Predicted effects of heavy-chain and light-chain mutations in an antibody Fv against UPF0235 protein C4526_04410

The surface covered by the binder is a patch of β-strands, flanked on one side by a helix and on the other by a short loop. Greasy side chains alternate there with lysines, and the loop carries an acidic residue. The target is the bacterial UPF0235 protein C4526_04410, and the binder is an antibody Fv with one heavy-chain and one light-chain variable domain. Every structure and every effect on binding described here is a structure prediction model's reasonable guess, not a laboratory measurement.

Target sequence: MVNKPDPGGKNAVTLKIKVEPRSSRSGIAGPYGDALKVRLTSPPVEGRANKELIEVLSKEFGIPKKDVEIISGQGSKNKVVRLHNVQDVEDRLKKTTP
Starting design: VH: QVQLQESGPGLVKPSETLSLTCTVSGGSVSDFKDVWGWIRQPPGKGLEWIGSIFYGSLPLYNPSLKSRVTISVDTSKNQFSLKMNSMTAADTAVYYCARKHLNANDADDEGSPNLFDYWGQGTLVTVSS VL: QSALTQPPSVSGAPGQRVAISCTGSSANFADDGSVHWYQQLPRTAPKLLIYGTNKRPSGVPDRFSGSQSGTSASLVITGLQPEDEADYFCQSFDENANSKVFGTGTKVTVL

A model of the two together, with the target as the first chain:
Amino acid sequence: MVNKPDPGGKNAVTLKIKVEPRSSRSGIAGPYGDALKVRLTSPPVEGRANKELIEVLSKEFGIPKKDVEIISGQGSKNKVVRLHNVQDVEDRLKKTTP
Amino acid sequence: QVQLQESGPGLVKPSETLSLTCTVSGGSVSDFKDVWGWIRQPPGKGLEWIGSIFYGSLPLYNPSLKSRVTISVDTSKNQFSLKMNSMTAADTAVYYCARKHLNANDADDEGSPNLFDYWGQGTLVTVSS
Amino acid sequence: QSALTQPPSVSGAPGQRVAISCTGSSANFADDGSVHWYQQLPRTAPKLLIYGTNKRPSGVPDRFSGSQSGTSASLVITGLQPEDEADYFCQSFDENANSKVFGTGTKVTVL
């Protein structure tokens, strides 16, 4: 199985994220349409959900928060996120999906 | 430009496993932005999504078929495959492989999830004794 | 999961306007740009005709247009041509089933 970062950047990967706010627990919930669903406990108020999303993805992919970049959809449940300096994305996605 | 071609047996006996392969040319199954799918169409009837695989490893399946379907990728052959167990006569259909492609002219291609823009020619699979 | 509902057939003379409805639930139409349309000519594979509700891929004539409102979407063909005689399928994502779903299909007949 081949590790395939985003062709536009070394060790960078772009993910489509569907956010589910106000959940009982946070974490990656698996495939949802063409996106990765991420549950957050925060309400979508004053950027709290975006801050929590960055924290969840930083933890799940083993990278610093500064390397998690929301590149579109800042105020939307449908986001595009770029992960920098990430390794073994396929293996990490397998571990984090039910 | 990008071409998809289905291959596999045209005849499968009841209770056996269907194994189909889609060979990709003019593009790469490794492209992390692409979604690779299987769709079927019983003769004279409508389309049914079977499942997709994206990010090279994340499958999503039609809930009504999930228990007997596996989709996988073989990057060394530039192929992705469908395995469907326990075939019955109701599974007789034309099987298509298909791809969602991120448009290089759109910045980051944010707005078009859950579609298929390139399709193979289809292969008829008949389930018969 | 249930298919999106389309009329079984519509017809028109060359040059006329026809419209095809595609009806589902709020789970199918939760987001703007959630409906795609495919044209299937006889004995051929489907081809993407409209994506994101109202966008045309390169090579699709501007006489094809789409819209979405509430739990319904519409494909409109103006200036109907003989080569438009085909089956047309809408497609969306069912958020409750986490499943891609196609419409029941509409045969367009050019008189």
């Amino acid at each position: 199985m081949v590790n395939k970062p985003d062709p536009g950047g070394k060790n960078a990967v772009t993910l489509k994220i569907k956010v589910e706010p106000r959940s009982s627990r946070s974490g990656i919930a698996g495939p949802y349409g063409d996106a990765l669903k991420v549950r957050l406990t925060s309400p979508p108020v004053e950027g709290r959900a975006n801050k929590e999303l960055i924290e969840v993805l930083s933890k799940e992919f083993g990278i610093p928060k500064k390397d998690v970049e929301i590149i579109s959809g800042q105020g939307s449940k449908n986001k595009v996120v770029r992960l920098h300096n990430v390794q073994d994305v396929e293996d990490r996605l397998k571990k984090t999906t039910p | 430009q990008v071409q998809l071609q289905e291959s596999g047996p045209g005849l499968v006996k009841p209770s056996e496993t269907l194994s189909l392969t889609c060979t990709v040319s003019g593009g790469s199954v490794s492209d992390f932005k692409d979604v690779w799918g299987w769709i079927r169409q019983p003769p004279g009837k409508g389309l049914e999504w079977i499942g997709s695989i994206f990010y090279g490893s994340l499958p999503l399946y039609n809930p009504s078929l999930k228990s007997r379907v596996t989709i996988s990728v073989d990057t060394s052959k530039n192929q992705f495959s469908l395995k469907m167990n326990s075939m019955t006569a109701a599974d007789t259909a034309v099987y298509y492989c298909a791809r969602k492609h991120l448009n290089a002219n759109d910045a980051d291609d944010e707005g078009s999830p859950n579609l298929f823009d390139y399709w193979g020619q289809g292969t008829l699979v008949t389930v018969s004794s | 999961q249930s298919a999106l509902t389309q009329p079984p057939s519509v017809s028109g003379a060359p040059g006329q306007r026809v419209a095809i409805s595609c009806t589902g639930s709020s789970a199918n139409f939760a987001d703007d740009g959630s409906v795609h349309w495919y044209q299937q000519l006889p004995r051929t594979a489907p081809k993407l005709l409209i994506y994101g509700t109202n966008k045309r891929p390169s090579g699709v004539p501007d006489r094809f247009s789409g819209s979405q409102s509430g739990t319904s979407a519409s494909l409109v063909i103006t200036g109907l041509q003989p080569e438009d005689e085909a089956d047309y399928f809408c497609q969306s994502f069912d958020e409750n089933a986490n499943s891609k779903v196609f419409g029941t299909g509409t045969k367009v007949t050019v008189l």

Residues are numbered sequentially along each chain as shown, not by an antibody scheme. In the starting model, heavy-chain Phe32, Phe54, Tyr55, Leu58 and Leu60 supply most of the nonpolar contact, meeting target residues such as Val13, Leu15, Pro31 and Leu93. Heavy-chain Asn114 hydrogen-bonds to target Asp34. On the light-chain side, Phe93 and Asn98 sit against the target's Tyr32 and Gly33, Glu95 pairs with target Lys18, and Lys100 pairs with target Asp34. Each mutant below carries one mutation and is compared with the current lead, which at first is the starting design.

1. The first mutant has methionine in place of Phe54 in heavy-chain CDR-H2. Its predicted affinity falls sharply, and the current lead stays. Phe54 packs against target Pro31, Asp34 and Ala35. The model does not place the methionine reliably, so its contacts cannot be read. A likely reason for the loss is that methionine is nonpolar but lacks the flat aromatic ring that rests on this strand and loop.

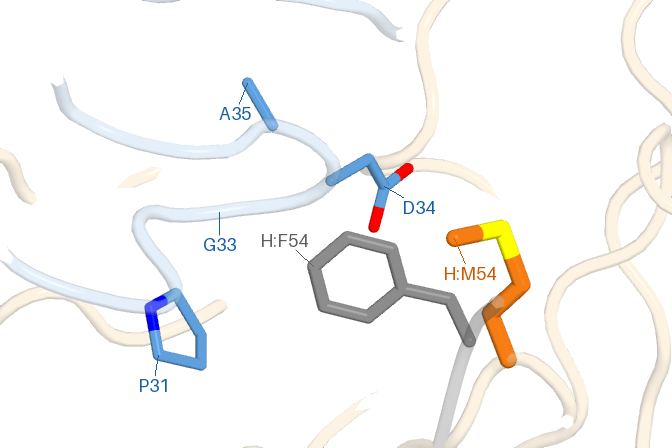
Heavy-chain methionine in place of Phe54, laid onto the earlier design's pose, with the old side chain gray, the new one orange and target Pro31, Gly33, Asp34 and Ala35 blue. Here and below, any dashes link polar atoms that lie close in one sampled model; the text goes by what most predictions agree on, which may be fewer bonds.

2. The second mutant has valine in place of Tyr55, also in CDR-H2. Predicted binding is far weaker, so the mutation is not kept. Tyr55 packs on target Leu15 and Leu93, and its side chain hydrogen-bonds to the backbone of target Lys16. Valine keeps only the Leu93 contact, and the modelled pose shifts. Presumably valine is too small to span both leucines, and it has no polar group to replace the hydrogen bond.

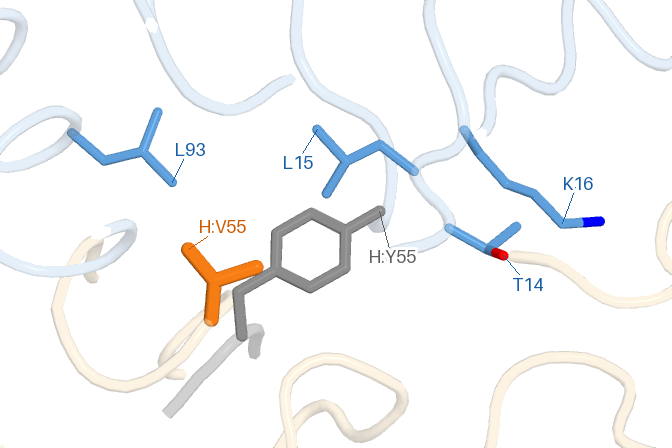
Heavy-chain valine in place of Tyr55, near target Thr14, Leu15, Lys16 and Leu93.

3. Next comes threonine in place of Pro59, in the same heavy-chain loop. This mutation is predicted to be beneficial, and the mutant becomes the current lead. Position 59 itself explains little, since proline and threonine alike only graze target Pro31. The visible change is nearby, where the side chain of heavy-chain Ser57 gains a hydrogen bond to the backbone of target Glu90. That bond may contribute, but the contacts do not establish it as the cause.

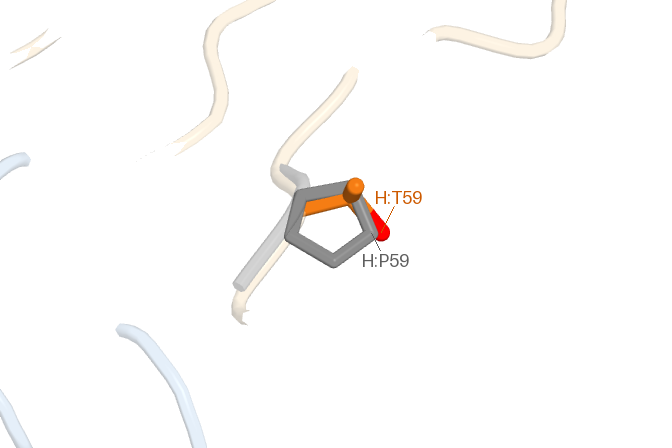
Heavy-chain threonine in place of Pro59, with no target residue close enough to be drawn.

4. In CDR-H3, tyrosine in place of Asn114 gives a mutant whose predicted affinity falls, and the current lead is unchanged. Asn114 bonds to target Asp34 twice over, once through its own backbone and once through its side chain to the target's backbone. Tyrosine keeps the first bond, loses the second and adds packing on target Gly33 and Asp34. A backbone hydrogen bond from light-chain Glu95 to target Tyr32 also appears. Neither gain seems to make up for the lost side-chain bond.

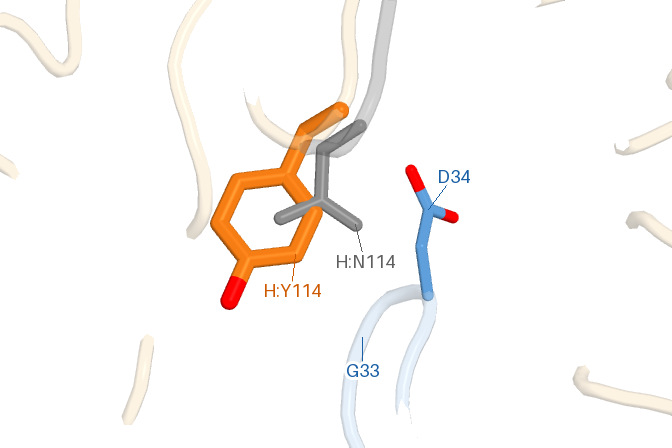
Heavy-chain tyrosine in place of Asn114, near target Gly33 and Asp34.

5. Serine in place of Ala104, at another position in CDR-H3, is predicted to be neutral, and the current lead stays. The alanine makes only slight contact with target Thr14 and Arg82, and the serine makes no steady contact at all. With so little touching the target to begin with, a small change in size and polarity probably has little to act on.

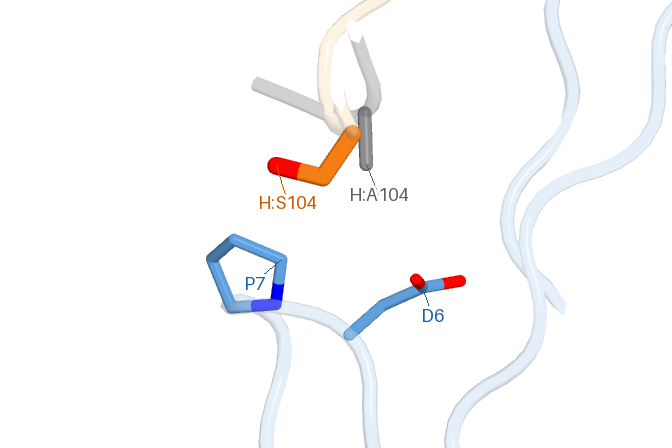
Heavy-chain serine in place of Ala104, near target Asp6 and Pro7.

6. With glycine in place of Asp108, further along CDR-H3, predicted binding is about the same, and the mutation is not carried forward. The aspartate lies at the margin of the interface, with a faint contact to target Gly73 that the glycine lacks. Losing both the side chain and its negative charge costs nothing noticeable, which suggests that neither does much work here.

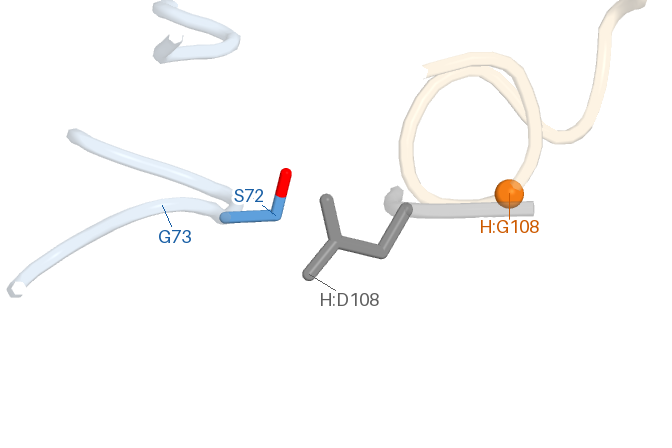
Heavy-chain glycine in place of Asp108, near target Ser72 and Gly73.

7. Proline in place of Ala107 in CDR-H3 leaves predicted affinity essentially level, so the current lead remains. Ala107 packs on target Ser72 and hydrogen-bonds to it through its backbone, and the proline makes no steady contact. Elsewhere, light-chain Asp31 gains a salt bridge with target Lys18. This new charge pair might offset the lost contact, though one mutant cannot show that.

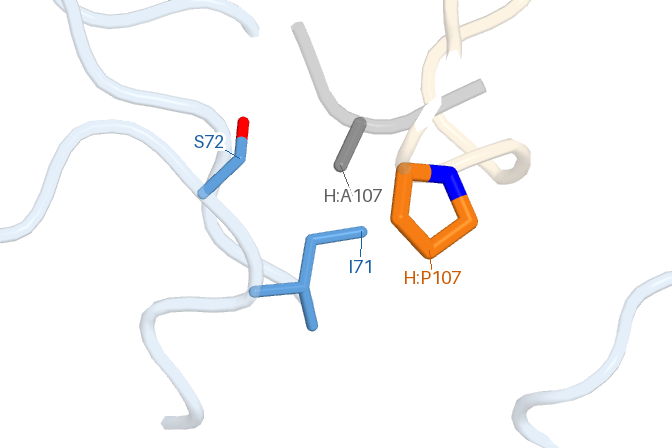
Heavy-chain proline in place of Ala107, near target Ile71 and Ser72.

8. Glutamate in place of Asp109, still in CDR-H3, is predicted to be neutral and is set aside. In the current lead the aspartate has no steady contact with the target, and the glutamate finds none either. The mutation keeps the negative charge and lengthens the side chain slightly, so an unchanged prediction is unsurprising.

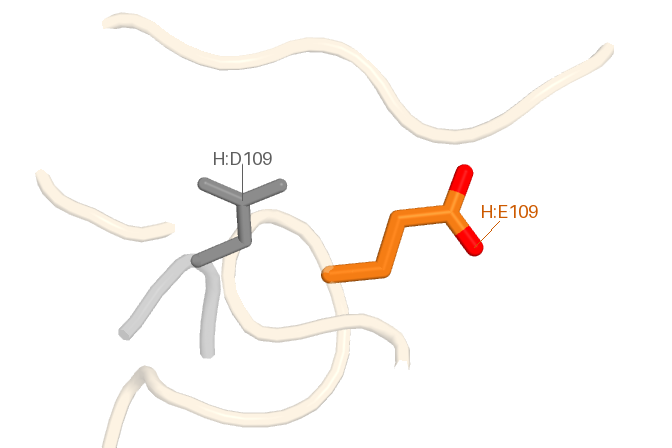
Heavy-chain glutamate in place of Asp109, with the old binder laid onto the new pose and no target residue close enough to be drawn.

9. Position 107 is mutated again, this time to glutamate in place of Ala107. Predicted binding is neither stronger nor weaker, and the current lead holds. As with proline, the packing and the backbone hydrogen bond to target Ser72 disappear. Here no new contact appears in compensation, so the contact with Ser72 itself seems to count for little.

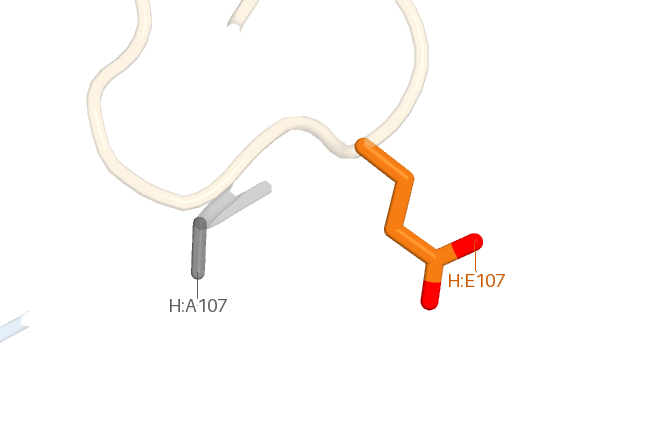
Heavy-chain glutamate in place of Ala107, with the old binder laid onto the new pose and no target residue close enough to be drawn.

10. Back in CDR-H2, asparagine in place of Leu60 yields no real change in predicted affinity, and the leucine stays. Leu60 packs on target Pro31 and Gly33, while asparagine keeps only the Pro31 contact. The backbone of light-chain Glu95 again gains a hydrogen bond to target Tyr32. This position apparently tolerates a polar side chain of similar size, at least while contact with Pro31 survives.

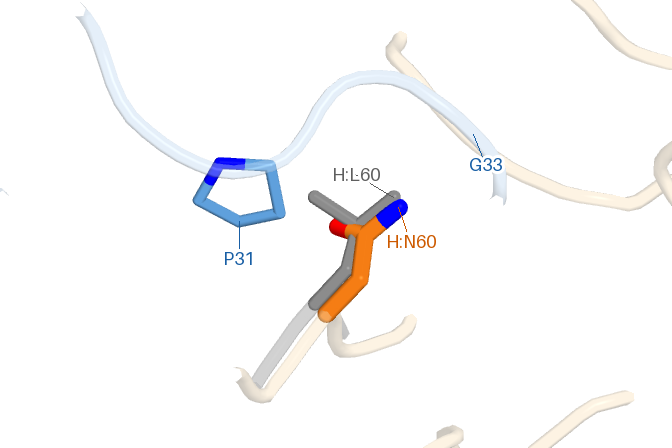
Heavy-chain asparagine in place of Leu60, near target Pro31 and Gly33.

11. The next mutation is in the light chain, with threonine in place of Asp32 in CDR-L1. It is predicted to be neutral, and the current lead is kept. Neither residue has a steady contact with the target, so removing the charge at this distance appears to matter little.

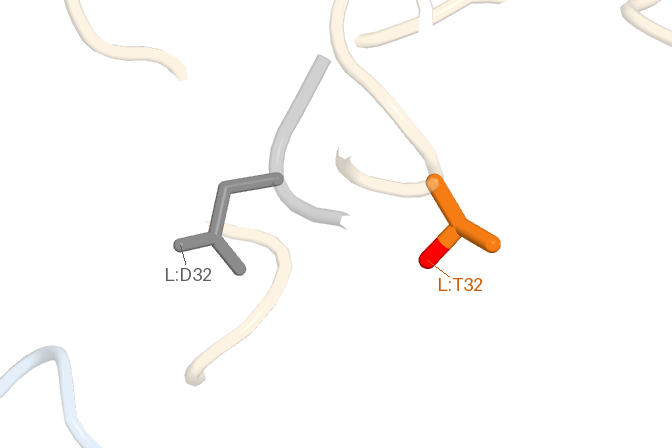
Light-chain threonine in place of Asp32, with the old binder laid onto the new pose and no target residue close enough to be drawn.

12. Asparagine in place of heavy-chain Asp108 also leaves predicted binding about where it was, and the current lead stands. Asparagine is close to aspartate in size but uncharged, and the faint contact with target Gly73 is lost. Together with the glycine mutant, this suggests that a negative charge at position 108 is dispensable.

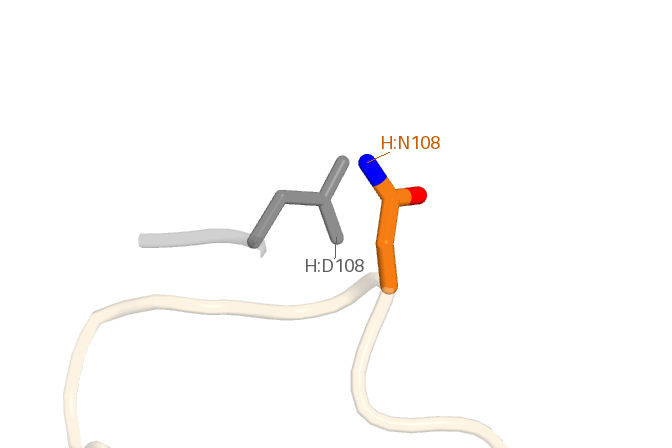
Heavy-chain asparagine in place of Asp108, with the old binder laid onto the new pose and no target residue close enough to be drawn.

13. Leucine in place of Ala107 is a third mutation at that position, and its predicted affinity is likewise unchanged, so alanine remains. The leucine has no steady contact, and the interaction with target Ser72 is lost once more. A larger greasy side chain evidently finds no pocket to fill here in the model.

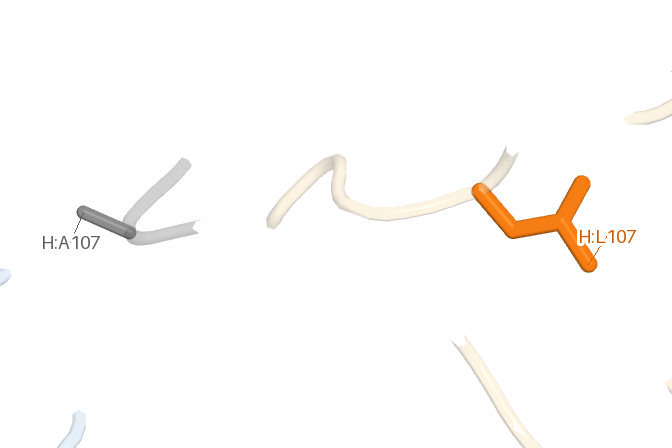
Heavy-chain leucine in place of Ala107, with the old binder laid onto the new pose and no target residue close enough to be drawn.

14. Arginine in place of Pro113, near the end of CDR-H3, is predicted to be beneficial, and this mutant becomes the current lead. The proline barely meets target Asp34. The arginine packs on target Lys16 and Asn78, and its side chain hydrogen-bonds to the backbone of target Ile17 and Lys79. Heavy-chain Asp109 also gains a salt bridge with Lys16. Some contacts are lost: Phe54 leaves Ala35, and Ser57 gives up its packing on Lys94 and its bond to the Glu90 backbone. The new polar contacts probably outweigh these losses.

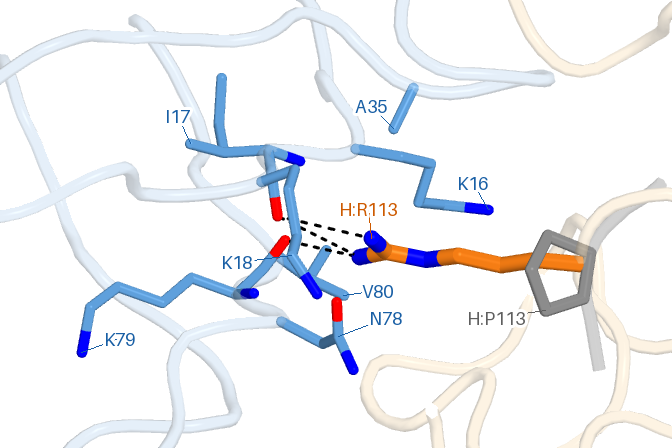
Heavy-chain arginine in place of Pro113, near target Lys16, Ile17, Lys18, Ala35, Asn78, Lys79 and Val80.

15. Tyrosine in place of Ser30 in heavy-chain CDR-H1 is predicted to be neutral, and the current lead is retained. The serine has no steady contact in this lead, whereas the tyrosine packs on target Lys4 and Glu90 and hydrogen-bonds to Glu90. The contacts do not explain why these additions bring no predicted gain.

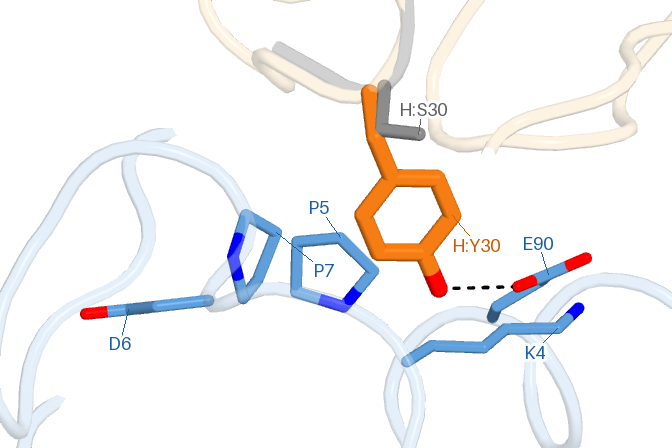
Heavy-chain tyrosine in place of Ser30, near target Lys4, Pro5, Asp6, Pro7 and Glu90.

The best design overall is therefore the mutant from paragraph 14. It carries two heavy-chain mutations, threonine in place of Pro59 and arginine in place of Pro113, and its predicted affinity is far higher than that of the starting design.

Final design: VH: QVQLQESGPGLVKPSETLSLTCTVSGGSVSDFKDVWGWIRQPPGKGLEWIGSIFYGSLTLYNPSLKSRVTISVDTSKNQFSLKMNSMTAADTAVYYCARKHLNANDADDEGSRNLFDYWGQGTLVTVSS VL: QSALTQPPSVSGAPGQRVAISCTGSSANFADDGSVHWYQQLPRTAPKLLIYGTNKRPSGVPDRFSGSQSGTSASLVITGLQPEDEADYFCQSFDENANSKVFGTGTKVTVL

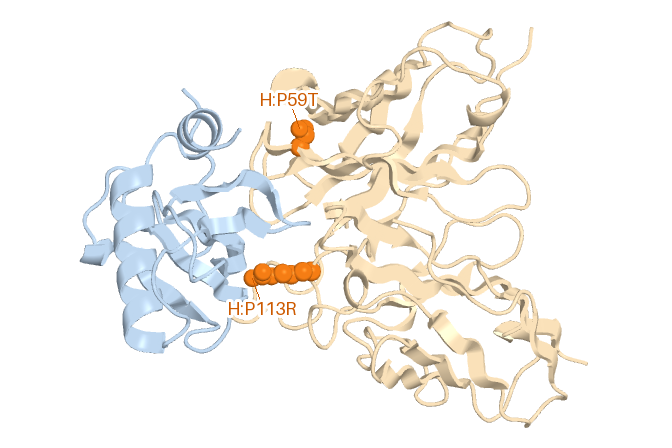
The whole final complex, with the target pale blue, the binder pale orange and the side chains that differ from the start shown as orange spheres.

For this target, the predictions favor a binder anchored by aromatic side chains in CDR-H2. Position 54 wants phenylalanine against target Pro31 and Asp34, and position 55 wants tyrosine, which combines packing on Leu15 and Leu93 with a hydrogen bond to the Lys16 backbone. The aliphatic replacements tried at these two positions are best avoided.

In CDR-H3, position 114 favors asparagine, whose small polar side chain reaches the backbone of target Asp34; the bulkier tyrosine is predicted to be worse. Position 113 favors a long, hydrogen-bonding side chain such as arginine, which reaches the exposed backbone of Ile17 and Lys79. An acidic residue at position 109 can then pair with Lys16, although its separate contribution is untested in this setting. Threonine is favored over proline at position 59, for reasons that remain unclear.

Positions 104, 107 and 108 of the heavy chain and 32 of the light chain tolerate every mutation tried, as does position 60 with its single asparagine. They offer freedom rather than affinity. Nor is an added contact a sure gain: tyrosine at position 30 touches more of the target without any predicted benefit. The predictions therefore favor keeping the aromatic pair and Asn114, and seeking new polar contacts with exposed strand backbone.